# Design review: a nanobody against an Xre/MbcA/ParS-like antitoxin

A glutamine on a helix near the target's C-terminus meets three residues of the starting nanobody, two through hydrogen bonds and one through packing. The target is an antitoxin Xre/MbcA/ParS-like toxin-binding domain-containing protein, and the site is mostly helical. None of these binders has been made or tested; all structures and binding effects are predictions.

Target sequence: MLAEVLRDHGYTAYRVRLRSLLDIPESATDFEIHTRITQGFPAARLMQLTEAGVVTPLERDQIIPLRTLKSRIERDQPLTVEESDRFFRAAHITAMAEAVFGDREKARRWLSKPKERFSGLTPMQMLTTQQGTAQVEEMLLQIVEGLAL

Starting nanobody: EVQLVESGGGVVQPGGSLRLSCAASGFTLSYNNMYWYRQAAGIERELIASILFFGGTNYVDSVKGRFTISRDNSENTMYLQMNSLRAEDTGLYYCAKRVPLGFWEYFFRVPGEPVWGQGTLVTVSS

Residues are numbered sequentially along each chain, without an antibody scheme, which makes the target's glutamine Q142. Each candidate is built from and compared with the parent, the best design so far.

## 1. S50→V + F53→H

Predicted affinity decreases sharply with S50→V + F53→H in CDR2. The parent's F53 rests against target M139, Q142 and I143, while its S50 only grazes target L149. The candidate cannot be placed reliably. A more polar histidine may suit this largely hydrophobic patch poorly, but the two mutations cannot be judged separately.

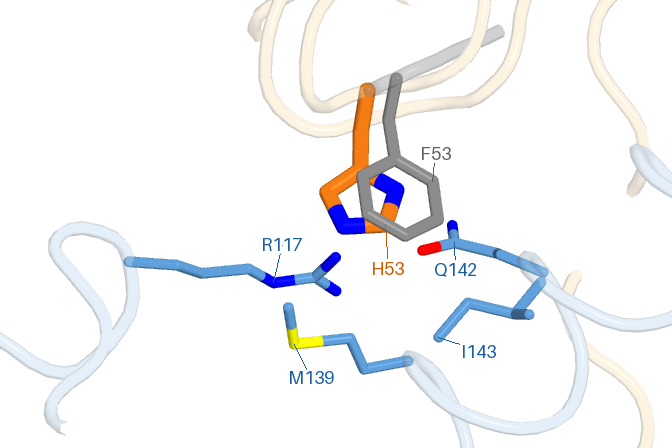
F53→H is shown with the old side chain in gray, the new one in orange, and target R117, M139, Q142 and I143 in blue. Throughout, dashed lines are the polar contacts of just the one model drawn; the discussion ignores those that don't recur across predictions.

## 2. Y31→R

Y31→R in CDR1 causes a large decrease in predicted affinity. Y31 packs against target loop residue R117 and makes a backbone hydrogen bond to it, whereas the candidate has no dependable pose. Placing one arginine beside another plausibly trades aromatic packing for charge repulsion.

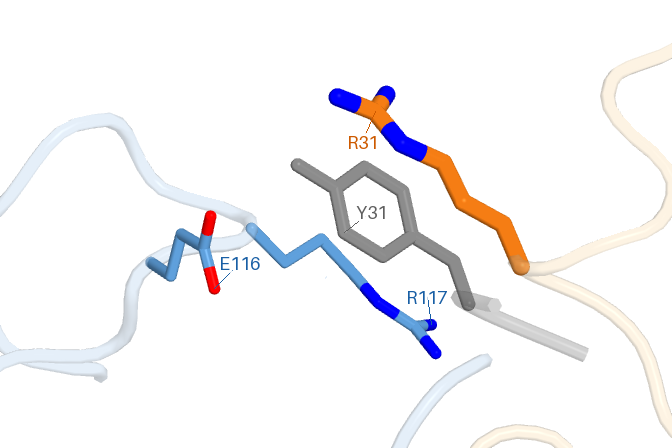
Y31→R is shown beside target E116 and R117.

## 3. F103→L

With F103→L in CDR3, predicted affinity is about unchanged, and the parent stays. F103 contacts target Y14, H92 and M96; leucine keeps Y14 and M96. An aliphatic side chain apparently covers enough of this patch to make the H92 contact dispensable.

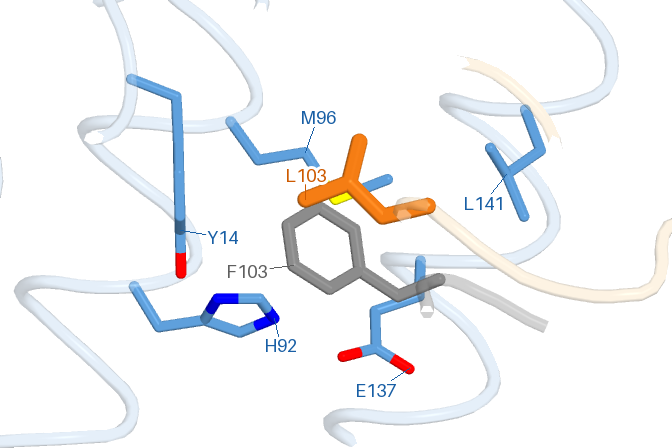
F103→L appears with target Y14, H92 and M96.

## 4. Y31→D

Y31→D decreases predicted affinity. No reliable pose shows whether the contacts with target R117 survive. Aspartate could in principle pair with that arginine, yet both charges fare worse than tyrosine, suggesting that the ring's packing matters more than charge complementarity.

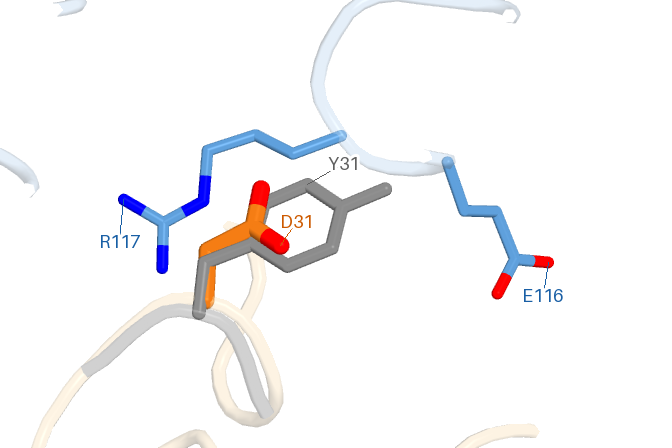
Target E116 and R117 are drawn beside Y31→D.

## 5. W104→F

Predicted affinity holds roughly steady after W104→F in CDR3, which is not adopted. Tryptophan brushes target Y11, Y14 and D30, while phenylalanine settles against Y11. The position seems to accept either aromatic ring.

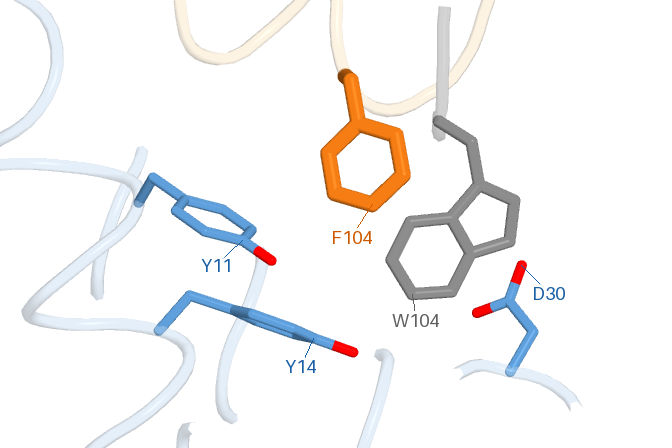
W104→F is shown with target Y11, Y14 and D30.

## 6. F53→W

F53→W brings a steep decrease in predicted affinity. The parent's packing against target M139, Q142 and I143 gives way to an uncertain pose. Because tryptophan is still aromatic and largely hydrophobic, its bulk or shape is the likely problem.

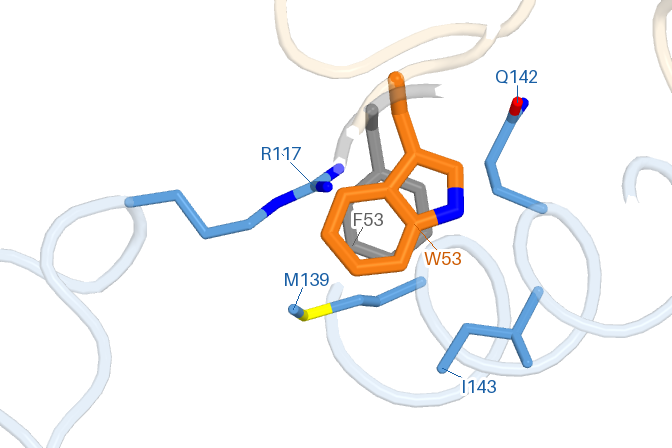
F53→W appears among target R117, M139, Q142 and I143.

## 7. R109→K

R109→K in CDR3 leaves predicted affinity much the same, so the parent is retained. Arginine packs against target E4 and forms a salt bridge with D8, but also lies near the target's positively charged R7. Lysine merely grazes R7. The salt bridge seems to offer little net benefit, perhaps because nearby repulsion offsets it.

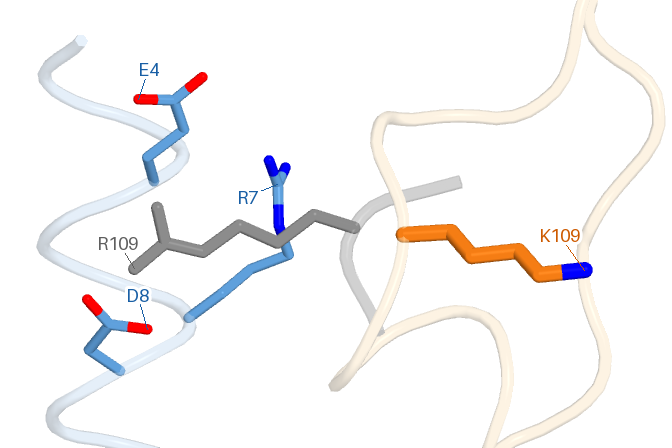
R109→K is drawn with target E4, R7 and D8.

## 8. Y35→K

Little changes in predicted affinity with Y35→K in CDR1, and tyrosine stays. Y35 hydrogen-bonds to target E145 and packs against E145 and L149; lysine keeps only the L149 contact. General attraction to the glutamate might compensate, although no salt bridge is modelled.

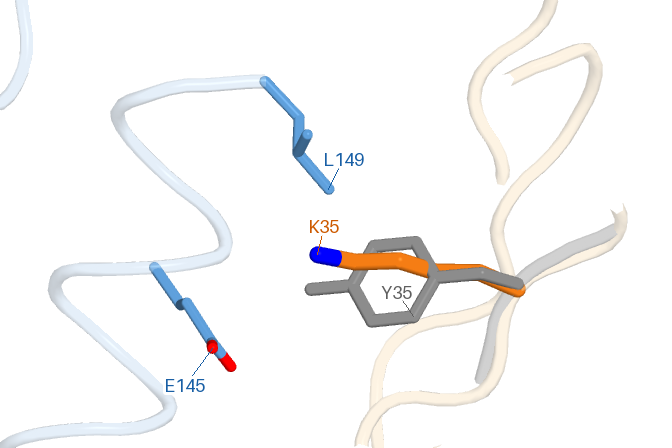
Y35→K is shown beside target E145 and L149.

## 9. F107→Y

Predicted affinity increases with F107→Y in CDR3, and this candidate becomes the parent. Phenylalanine lies against target G10 and Y11; tyrosine keeps both and also reaches R7. The added hydroxyl may suit these partly polar surroundings, but no hydrogen bond to the target appears, so the cause is uncertain.

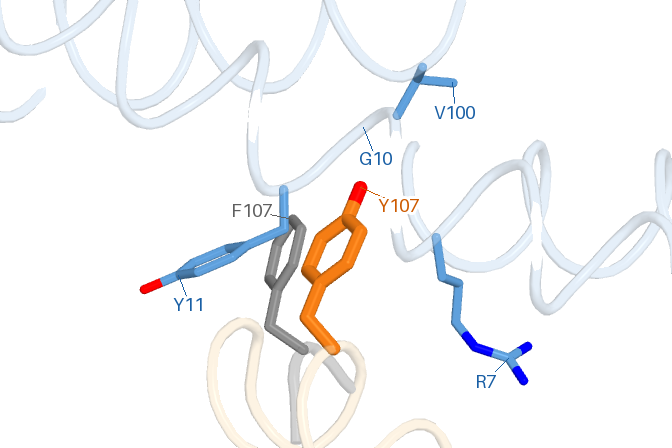
F107→Y appears with target R7, G10, Y11 and V100.

## 10. F53→Y + N58→Y

Combining F53→Y + N58→Y in CDR2 decreases predicted affinity. Y53 retains the packing against target M139, Q142 and I143, while binder position 58 loses its faint touch on target L149. These contacts do not explain the decrease. A hydroxyl could be costly to bury at position 53, but either mutation may be responsible.

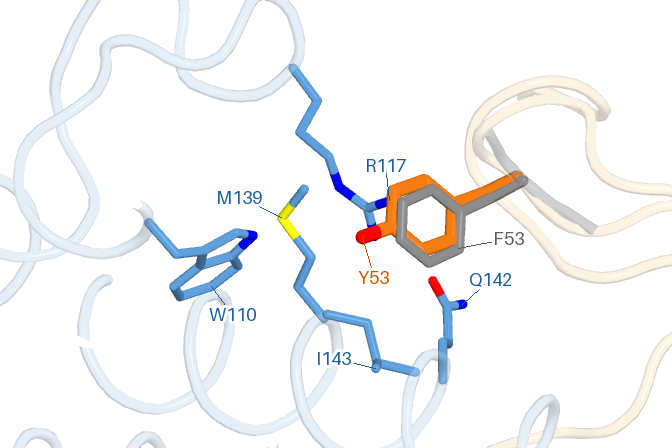
F53→Y is shown among target W110, R117, M139, Q142 and I143.

## 11. R98→L + R109→G

The CDR3 pair R98→L + R109→G increases predicted affinity, and both mutations carry forward. In the parent, R98 packs against target E145 and forms a salt bridge with it; leucine keeps only the packing. Binder N33 also shifts from hydrogen bonding with E145 to packing against it. R109 has no persistent target contact in this parent, and glycine just brushes target R7.

Leucine may be cheaper to bury than arginine, or removing positive charge may ease the approach to target R7. Neither mutation can be credited alone.

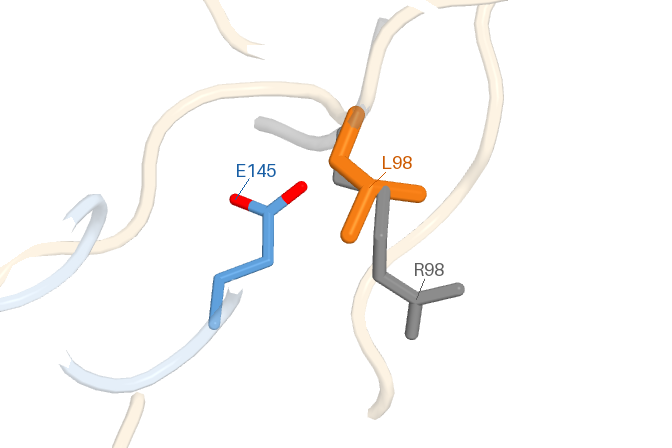
R98→L is drawn beside target E145.

## 12. N33→K + F103→V

A large decrease in predicted affinity follows N33→K + F103→V, and no trustworthy pose emerges. In the parent, CDR1 residue N33 hydrogen-bonds to the backbone of target Q142 and packs against E145, while F103 covers target Y11, Y14, H92 and M96. Lysine may be too long to preserve that bond, and valine too short to span the patch. Their separate costs are unknown.

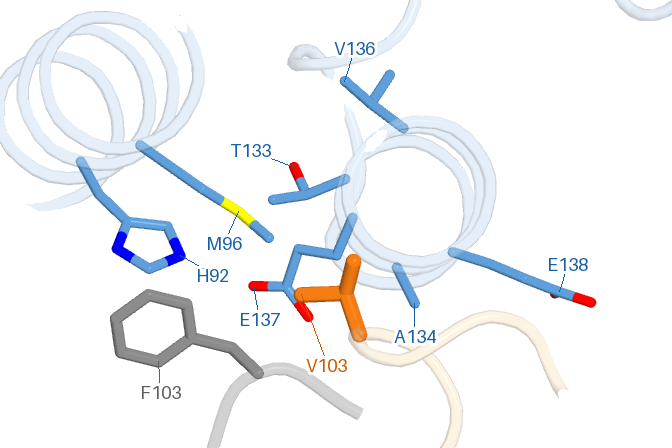
F103→V is shown with the candidate laid onto the parent's pose, near target H92, M96, E137 and E138.

## 13. L101→F

Predicted affinity decreases with L101→F in CDR3. Leucine lightly touches target L141, whereas phenylalanine finds no lasting partner. Binder Y31 and N32 lose hydrogen bonds to target Q142, although N33 gains a backbone bond to it. Binder P100 moves from target E138 to L141, and binder W104 picks up target Y14. The larger ring may therefore act indirectly, by changing how the loops sit.

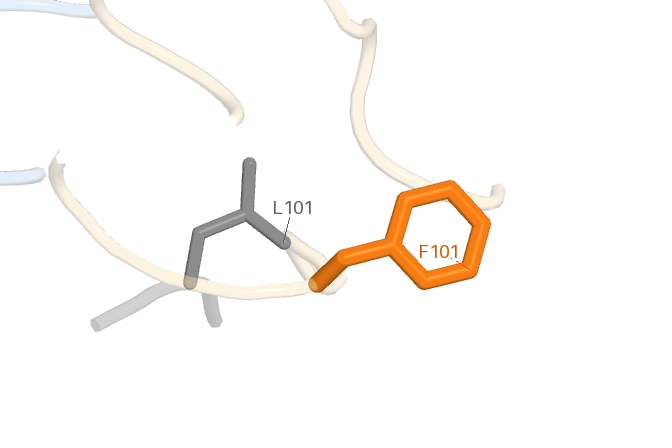
L101→F is shown with the parent laid onto the candidate's pose and no target residue near enough to draw.

## 14. G102→T

G102→T in CDR3 yields an increase in predicted affinity and gives the new parent. Both residues only skim target L141, so contacts do not account for the gain. Threonine restricts the backbone more than glycine and may steady the loop.

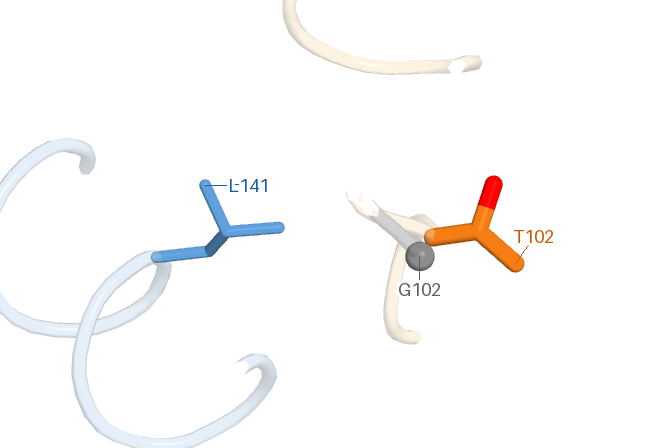
G102→T appears beside target L141.

## 15. Y107→F

The reversion Y107→F decreases predicted affinity greatly. Tyrosine packs against target R7 and Y11; phenylalanine keeps both and adds G10, while binder F103 loses target Y11. Reaching R7 therefore seems insufficient to explain tyrosine's advantage. The hydroxyl may help position CDR3, though the contact changes are small for so large an effect.

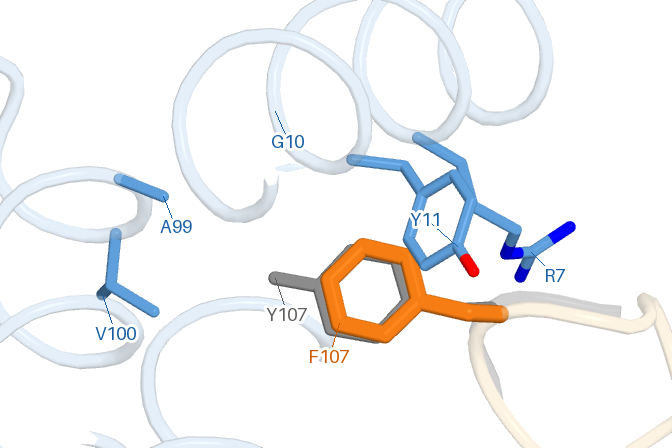
Y107→F is drawn with target R7, G10, Y11, A99 and V100.

## 16. Y106→F

With Y106→F in CDR3, predicted affinity decreases steeply, and the parent stands. Both rings pack against target R7, L141 and V144, leaving the loss unexplained by contacts. The result points to a role for the hydroxyl, but no partner for it is identified.

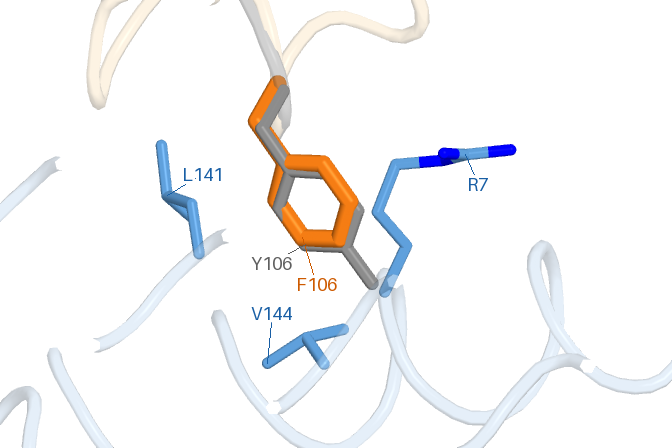
Y106→F is shown with target R7, L141 and V144.

## What this target wants from a binder

The best design is candidate 14, which carries R98→L + G102→T + F107→Y + R109→G. Its predicted affinity is far higher than the starting nanobody's, and its interface is modelled with confidence.

Final nanobody: EVQLVESGGGVVQPGGSLRLSCAASGFTLSYNNMYWYRQAAGIERELIASILFFGGTNYVDSVKGRFTISRDNSENTMYLQMNSLRAEDTGLYYCAKLVPLTFWEYYFGVPGEPVWGQGTLVTVSS

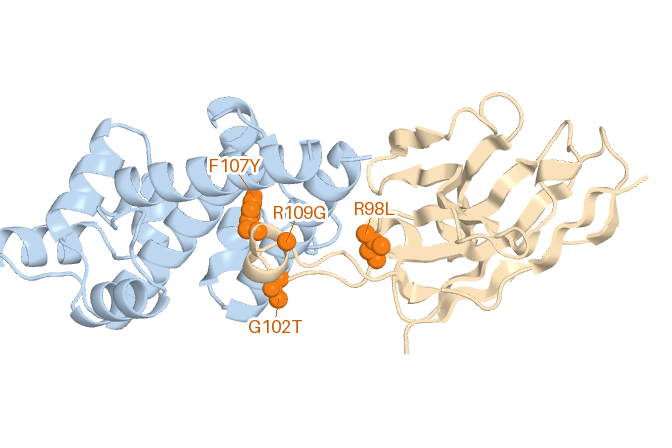
The final complex has the target in pale blue, the binder in pale orange and the side chains that differ from the start as orange spheres.

Around target Q142 and E145, the predictions favor hydrogen bonds flanked by packing. Binder N32, N33 and Y35 supply polar contacts, although lysine is tolerated at 35. Binder F53 covers target M139 and I143, and binder Y31 lays a neutral ring against target R117.

In CDR3, they favor tyrosine at both 106 and 107, beside target R7, and a sizeable hydrophobic residue at 103, against target Y14 and M96. Leucine at 103 and phenylalanine at 104 are each tolerated in the starting design. Threonine is preferred to glycine at 102, and L98 together with G109 is preferred to two arginines.

The predictions argue against charge at binder position 31, tryptophan at 53, and phenylalanine at 101, 106 or 107. Histidine or tyrosine at 53, lysine at 33 and valine at 103 are also suspect, though each appears only alongside a second mutation.